Mutating a nanobody against a DUF192 domain-containing protein

Target, a DUF192 domain-containing protein: MVIFYVLQRPQQPVQVCSASPANGGANVCVNVEVVSSKKDTQRGLQGRKGLGHNRGILFVFDRDDRYRFWMKDMKFPIDIIWLDRQDRIVAINENVPPCPADPCPVYIPPANARYVLEVSAGFSRAHDLKPGGRVIVKGIRWTKLQT

Starting nanobody, numbered sequentially along its chain: QVQLVESGGGLVQAGGSLRLSCAASGRTSSIIEMGWFRQAQGKEREFVATILWSDSSTYYTNSVKGRFTISRDDATNTVYLQMNSLKPEDTAIYYCAAILYSDSRNYNLGDDLLYWGQGTQVTVSS

Predicted complex (target, then binder):
Amino acid sequence: MVIFYVLQRPQQPVQVCSASPANGGANVCVNVEVVSSKKDTQRGLQGRKGLGHNRGILFVFDRDDRYRFWMKDMKFPIDIIWLDRQDRIVAINENVPPCPADPCPVYIPPANARYVLEVSAGFSRAHDLKPGGRVIVKGIRWTKLQT
Amino acid sequence: QVQLVESGGGLVQAGGSLRLSCAASGRTSSIIEMGWFRQAQGKEREFVATILWSDSSTYYTNSVKGRFTISRDDATNTVYLQMNSLKPEDTAIYYCAAILYSDSRNYNLGDDLLYWGQGTQVTVSS
């Protein structure tokens, strides 16, 4: 008898965690898909029907910039959270709706960012996340995502 | 494709004013952001000011904030840069630039400028 095994190791999910003032300072975490290639960052969550429970996407860019985001070809609303290279929240756009028609509204942070975290709409308000807060990224080695 | 034509450059005394114009033609309905960059002799091209097509929000580099104003005329697809209180340090070739929409979720000025004008010289004498 031949037995075929697909070796499945538990993968430590990449998580982004922040202290939640609304939760008495206890951490709230989301499991993120990390995107860093030009192709993957350009696509983001386009075409998806939604995000799963406690899930998000983390955009990792190769330089600091004031990255412009918009909701072209998005199918569900999200919160957009810009992070600087020290993992501080520089801006949040809450409950950003899909773009119904060109031209799409453009969302620009007031300062440079290195990363962008997208989560389900309402997450930031539910956890009282604010500019100036800090996040912790777990389960990833940054040297592999660096330019 | 989009063509950008700058005008309004010239020689001006320190403390003076100039107004640059950039007329866009071609696929102008696809423009999402336009702006101005400048390049002084021996230096890299630098961002000066941009304006969004969706809501006319404006953004400036710190060295020109309060002295320069970017604006647009929807009817003519023209962007202007009003430069007041000019200094010799403002001497440069000024380039108009435009970013056209795409299917991407994001863009930035360093990587995604698709079209440039030919530039117009601004010289500020002391």

All structures and binding outcomes here are computed predictions, with no experiment behind them.

The first candidate carries I32F in CDR1. Binding after I32F is predicted to be far weaker. The binder's Ile32 rests against the target's Trp70, whereas the phenylalanine variant has no reliable bound arrangement. Both side chains are hydrophobic, so the larger, rigid ring may simply not fit. The starting design remains the running best.

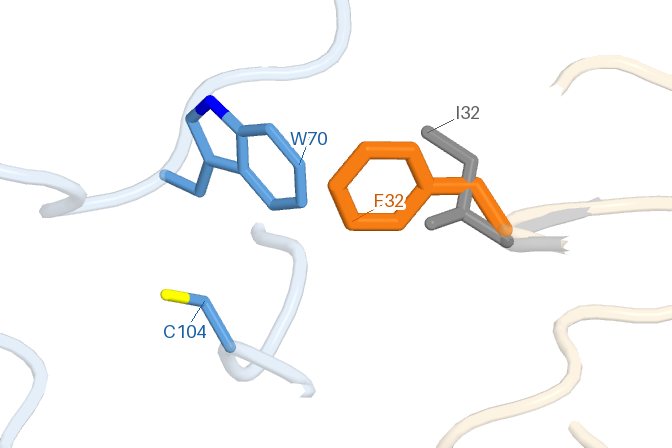
I32F overlaid on the earlier pose, with the old side chain gray, the new one orange, and target residues Trp70 and Cys104 blue. In every panel, a dashed line is a polar contact in that particular model; the description keeps to bonds found in a majority of the models.

Next is R105M in CDR3. Versus the running best, this variant is predicted to be much the weaker binder. The binder's Arg105 forms a salt bridge with target Glu118, pairs its backbone with those of Gln42 and Trp70, and lies against Gln42, Gln46 and Met74. Methionine keeps a long, flexible chain but lacks the charged, hydrogen-bonding tip, which may be why no convincing complex emerges. Arg105 stays.

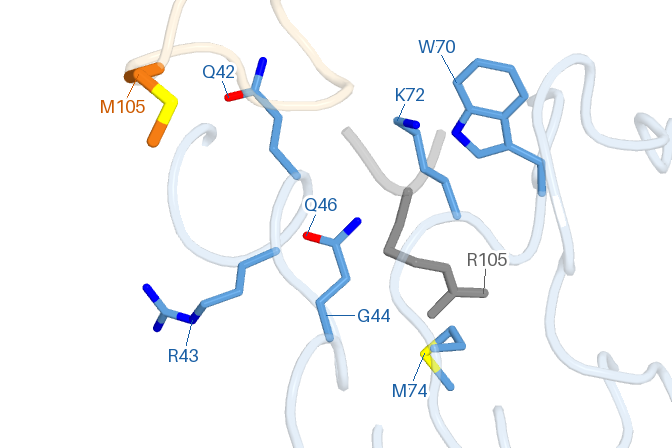
R105M overlaid on the earlier pose, among target residues including Gln42, Gln46, Trp70 and Met74.

L52V in CDR2 comes paired with G110I in CDR3. Against the target, the modelled variant performs far worse than the running best. Binder Leu52 covers the target's Val106 and Ile108, while binder Gly110 only grazes target Asp65. The variant's placement is uncertain. Valine may fall short of the hydrophobic patch, or isoleucine may strain a turn that suits glycine, and both are dropped.

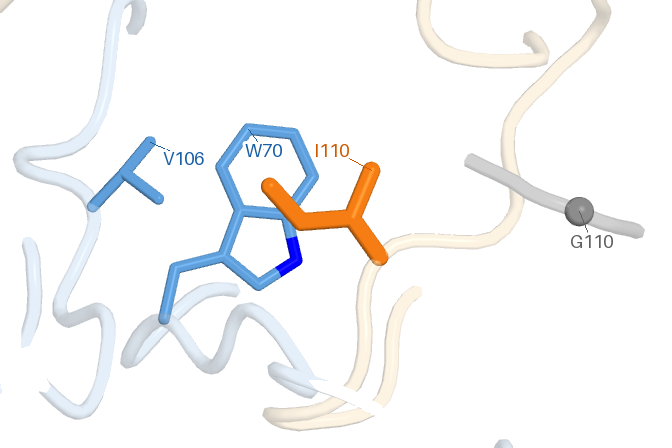
G110I overlaid on the earlier pose, with target residues Trp70 and Val106.

Logged Y107V in CDR3. Predicted affinity for the target: greatly worsened. The binder's Tyr107 lies against target Arg68 and Val106, and its backbone hydrogen-bonds to that of Arg68. With valine there is no dependable binding mode. A short, branched side chain probably cannot span the surface that the ring covers, so Tyr107 is retained.

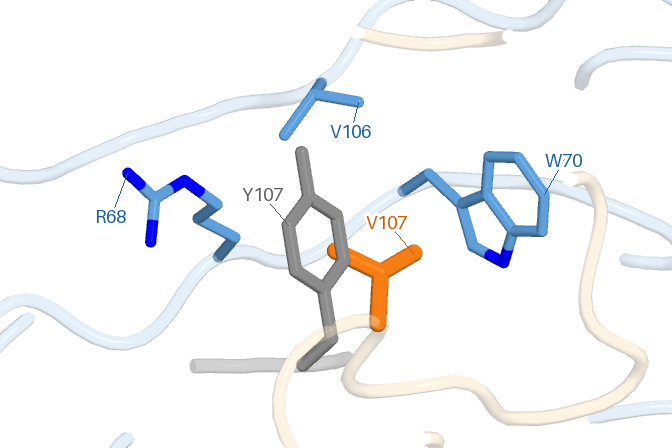
Y107V with target residues Arg68, Trp70 and Val106.

Computed binding verdict, S102T in the binder's CDR3: improved. Ser102 only brushes the target's Trp70 and Lys72, while Thr102 settles against Trp70. Threonine keeps the hydroxyl and adds a methyl group, which plausibly gives the indole ring some extra nonpolar surface to meet. This candidate becomes the running best.

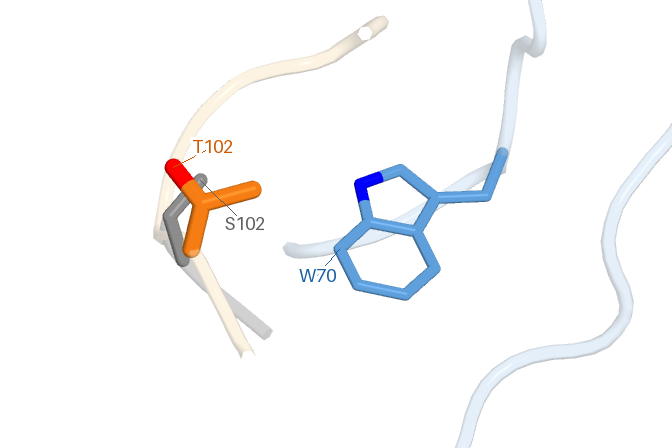
S102T beside the target's Trp70.

The next candidate combines S54I in CDR2 with N108H and D111Y in CDR3. As far as binding the target goes, the set is predicted to be highly detrimental. Beforehand, binder Ser54 makes little contact, binder Asn108 sits against target Asp65 and Tyr67, and binder Asp111 forms a salt bridge with target Arg63, though near the like-charged Asp62. The variant cannot be placed reliably. Removing the salt bridge is one plausible cause, but no mutation is isolated and none is kept.

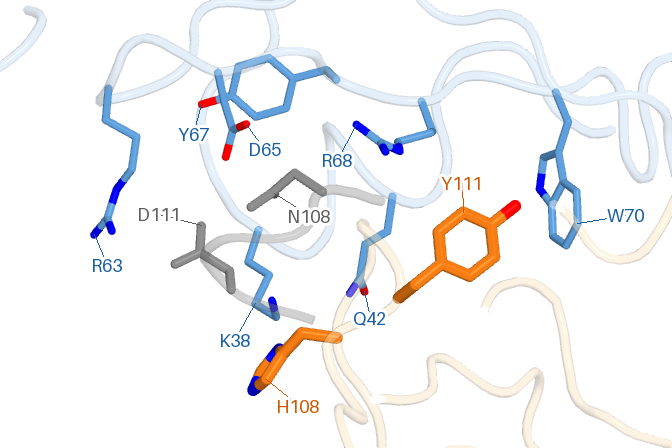
N108H and D111Y overlaid on the earlier pose, with target residues including Arg63, Asp65 and Tyr67.

Binding after S104P, in CDR3, is expected to be much weaker. The binder's Ser104 touches target Gln42 and makes a backbone hydrogen bond to Trp70, while the proline variant finds no settled position on the target. Proline has no amide hydrogen and restricts the main chain, so it may disrupt a stretch that binds largely through its backbone. Ser104 stays.

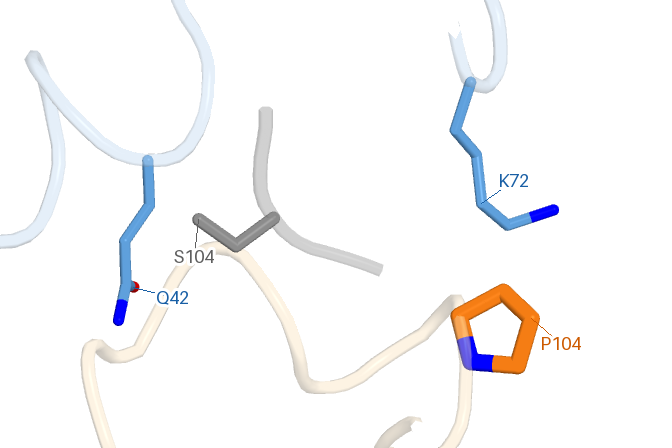
S104P overlaid on the earlier pose, near target residues Gln42 and Lys72.

T102W, L109Q and G110N arrive together in CDR3. Versus the running best, this variant is computed to be by far the weaker binder. In the running best, Thr102 meets target Trp70, Leu109 leans on target Arg68, and the Gly110 backbone hydrogen-bonds to target Asp65. No trustworthy complex shows what replaces these contacts. Tryptophan's bulk, glutamine's polarity or the loss of glycine's flexibility could each be responsible, and all are discarded.

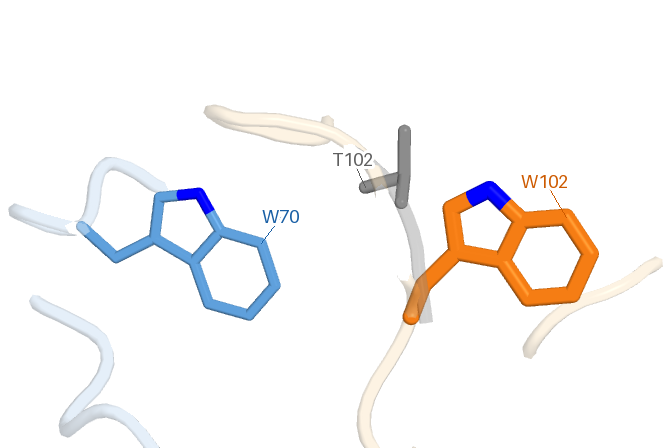
T102W beside the target's Trp70.

N106Y and L114K follow, both in CDR3. Against the target, the variant is predicted to perform better than the running best. Binder Asn106 hydrogen-bonds to the backbone of target Thr41 and contacts Phe61 and Phe69. Tyr106 still hydrogen-bonds to Thr41 and meets both phenylalanines, and it also presses against target Thr41, Gln42 and Tyr67. Nearby, binder Asn108 gains a hydrogen bond to target Asp65. Binder position 114 has no lasting contact before or after, so a ring filling an aromatic pocket is the likelier explanation, though N106Y is not tested alone. Both mutations carry forward.

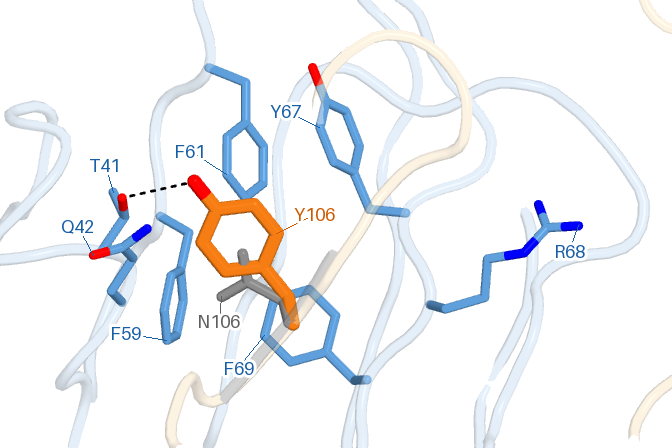
N106Y among target residues including Thr41, Gln42, Phe61, Tyr67 and Phe69.

Logged Y59V in CDR2, with Y101A and the reversion T102S in CDR3. Modelled affinity for the target: improved. Binder Tyr59 lies against target Ile108, and binder Tyr101 against target Trp70 and Asp102, whereas their smaller replacements hardly reach the target. The binder's Thr102 by now only skims target Trp70 and Lys72, as does the restored serine. The contacts do not explain the gain, but they suggest that neither tyrosine is essential. This candidate is the new running best.

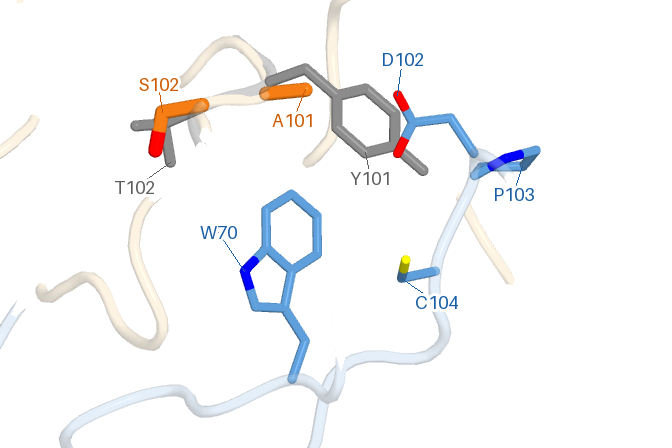
Y101A and T102S with target residues Trp70, Asp102, Pro103 and Cys104.

Predicted binding verdict, E33W in the binder's CDR1 with T50Q in CDR2: worsened. Both positions face the target's Arg68. Gln50 keeps the hydrogen bond that Thr50 makes to it, but Trp33 offers only a glancing touch in place of Glu33's salt bridge. Elsewhere, binder Leu52 loses target Val106, and binder Ser104 and Arg105 lose packing and a backbone hydrogen bond, respectively, with target Gln42. New packing by binder Asp103 and Arg105 apparently does not compensate. The lost charge pair is a likely contributor, and neither mutation is kept.

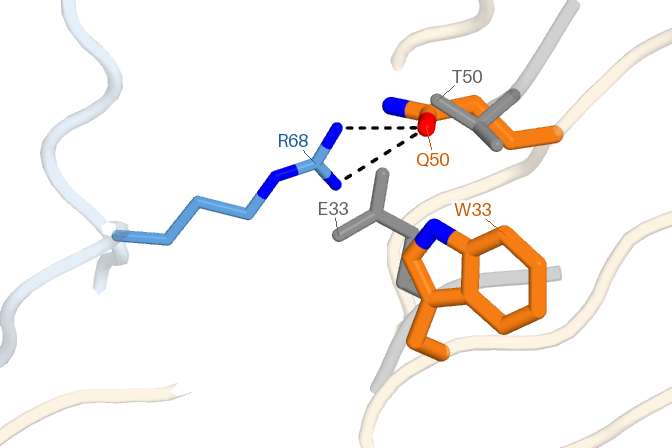
T50Q and E33W around the target's Arg68.

As far as binding the target goes, L52F in CDR2 is predicted to be about neutral. Phenylalanine preserves leucine's contacts with target Val106 and Ile108 and also reaches Arg68, while binder Thr50 loses its hydrogen bond to that arginine. The patch seems to accept a larger hydrophobic group, with gain and loss perhaps cancelling. The running best keeps Leu52.

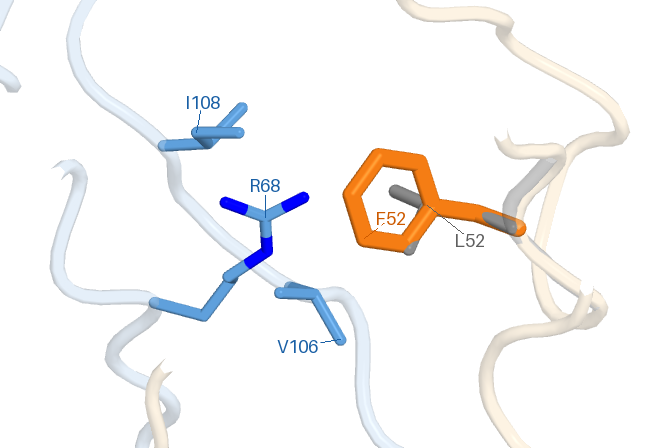
L52F with target residues Arg68, Val106 and Ile108.

Binding after Y106H, in CDR3, is computed to be about the same. Histidine hydrogen-bonds to target Thr41, including its backbone, and lies against Thr41, Phe61 and Phe69, but gives up tyrosine's contacts with Gln42 and Tyr67. A smaller polar ring appears to satisfy the core of this pocket, with added hydrogen bonding possibly offsetting the lost surface. Tyr106 stays in the binder.

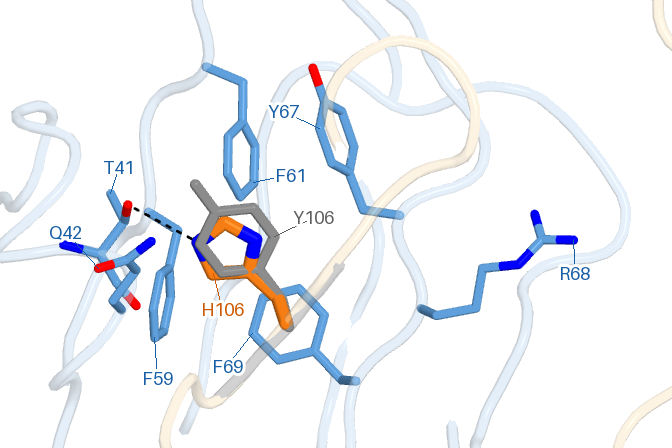
Y106H among target residues including Thr41, Phe61, Tyr67 and Phe69.

Another CDR3 candidate joins S104I, Y106L and D111P. Versus the running best, it is expected to be a far weaker binder. It replaces the serine beside target Gln42, removes the ring and hydroxyl that engage target Thr41, and takes away the charge paired with target Arg63. No credible bound structure results, so the damage cannot be assigned to any one mutation. The running best is unchanged.

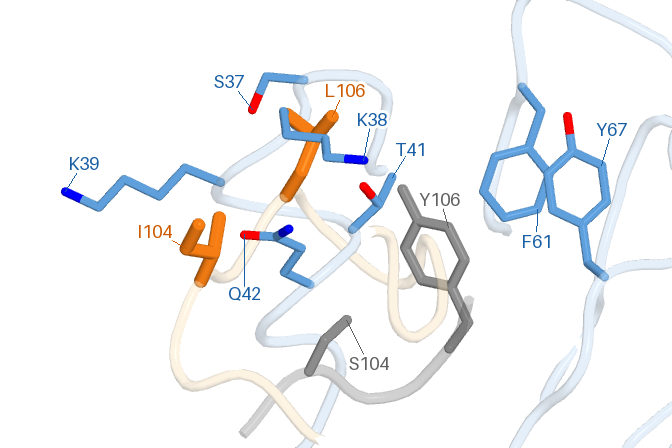
Y106L and S104I overlaid on the earlier pose, with target residues including Thr41, Gln42, Phe61 and Tyr67.

T50N alters CDR2. Against the target, the modelled variant performs worse than the running best. The binder's Thr50 hydrogen-bonds to target Arg68, whereas Asn50 makes only faint contact with Arg68 and Ile108. Asparagine is polar too, but its amide probably lacks the position that threonine's hydroxyl, or the longer glutamine, can adopt for this bond. Thr50 is retained.

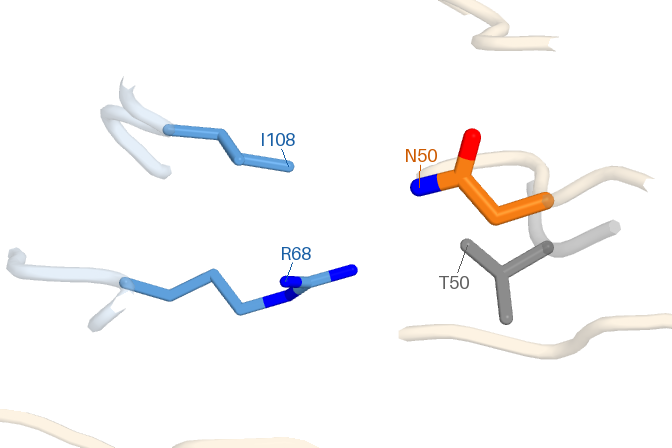
T50N with target residues Arg68 and Ile108.

Logged Y106A and N108R in CDR3. Predicted affinity for the target: sharply worsened. Of tyrosine's target partners, Ala106 keeps only Phe69. Binder Arg108 trades asparagine's hydrogen bond to target Asp65 for a salt bridge, but also brings positive charge against target Arg63. Binder Thr50 loses its bond to target Arg68, and CDR3's hold on target Gln42 loosens, although binder Asp112 gains a salt bridge with target Lys38. An emptied pocket and charge repulsion may both outweigh the new pairings. Both mutations are dropped.

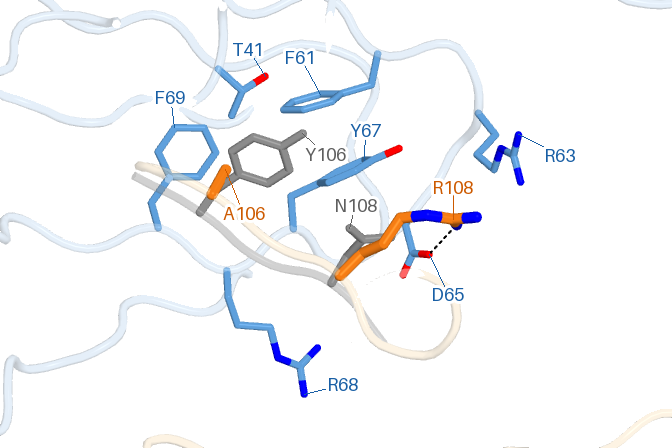
Y106A and N108R with target residues including Phe61, Arg63, Asp65, Tyr67 and Phe69.

Computed binding verdict, S54T in the binder's CDR2: essentially steady. Ser54 skirts target Cys104, Pro105 and Val106, and Thr54 is similarly loose beside target Pro103 and Cys104. At this edge of the interface, the added methyl seems to find little to engage. Ser54 stays.

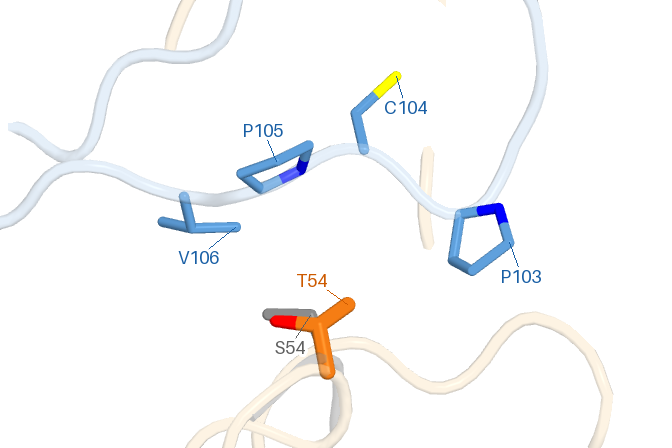
S54T near target residues Pro103, Cys104, Pro105 and Val106.

The best design overall carries Y59V, Y101A, N106Y and L114K, with position 102 back at serine. It is predicted to bind far better than the starting nanobody, and its interface is modelled with confidence.

Final sequence: QVQLVESGGGLVQAGGSLRLSCAASGRTSSIIEMGWFRQAQGKEREFVATILWSDSSTVYTNSVKGRFTISRDDATNTVYLQMNSLKPEDTAIYYCAAILASDSRYYNLGDDLKYWGQGTQVTVSS

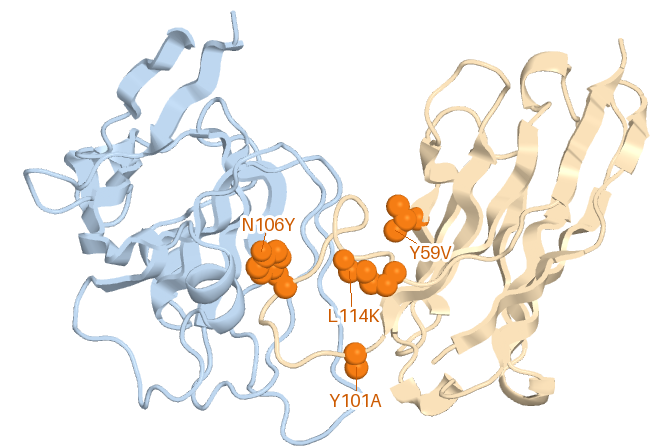
The whole final complex, with the target pale blue, the binder pale orange, and side chains that differ from the start as orange spheres.

For this target, the predictions favor an interface carried by binder residues 103 to 111 in CDR3, with backbone hydrogen bonds to target Gln42, Gln46, Asp65, Arg68 and Trp70. Along that stretch they favor arginine at 105 for target Glu118, a hydrogen-bonding ring such as tyrosine or histidine at 106 for the pocket of target Thr41, Phe61 and Phe69, and tyrosine at 107 across target Arg68 and Val106. The binder's Asn108, Leu109, Gly110 and Asp111 also look worth keeping, though they are changed only in combinations.

Outside CDR3, the predictions favor glutamate at binder position 33 and threonine at 50 to meet target Arg68, isoleucine at 32 beside target Trp70, and leucine or phenylalanine at 52 over target Val106 and Ile108. Small side chains suffice at binder positions 54, 59, 101 and 102. The binder changes they disfavor are phenylalanine at 32, asparagine at 50, proline at 104, loss of the ring at 107 and probably at 106, and removal of the charges that pair with the target's Glu118, Arg68 and Arg63.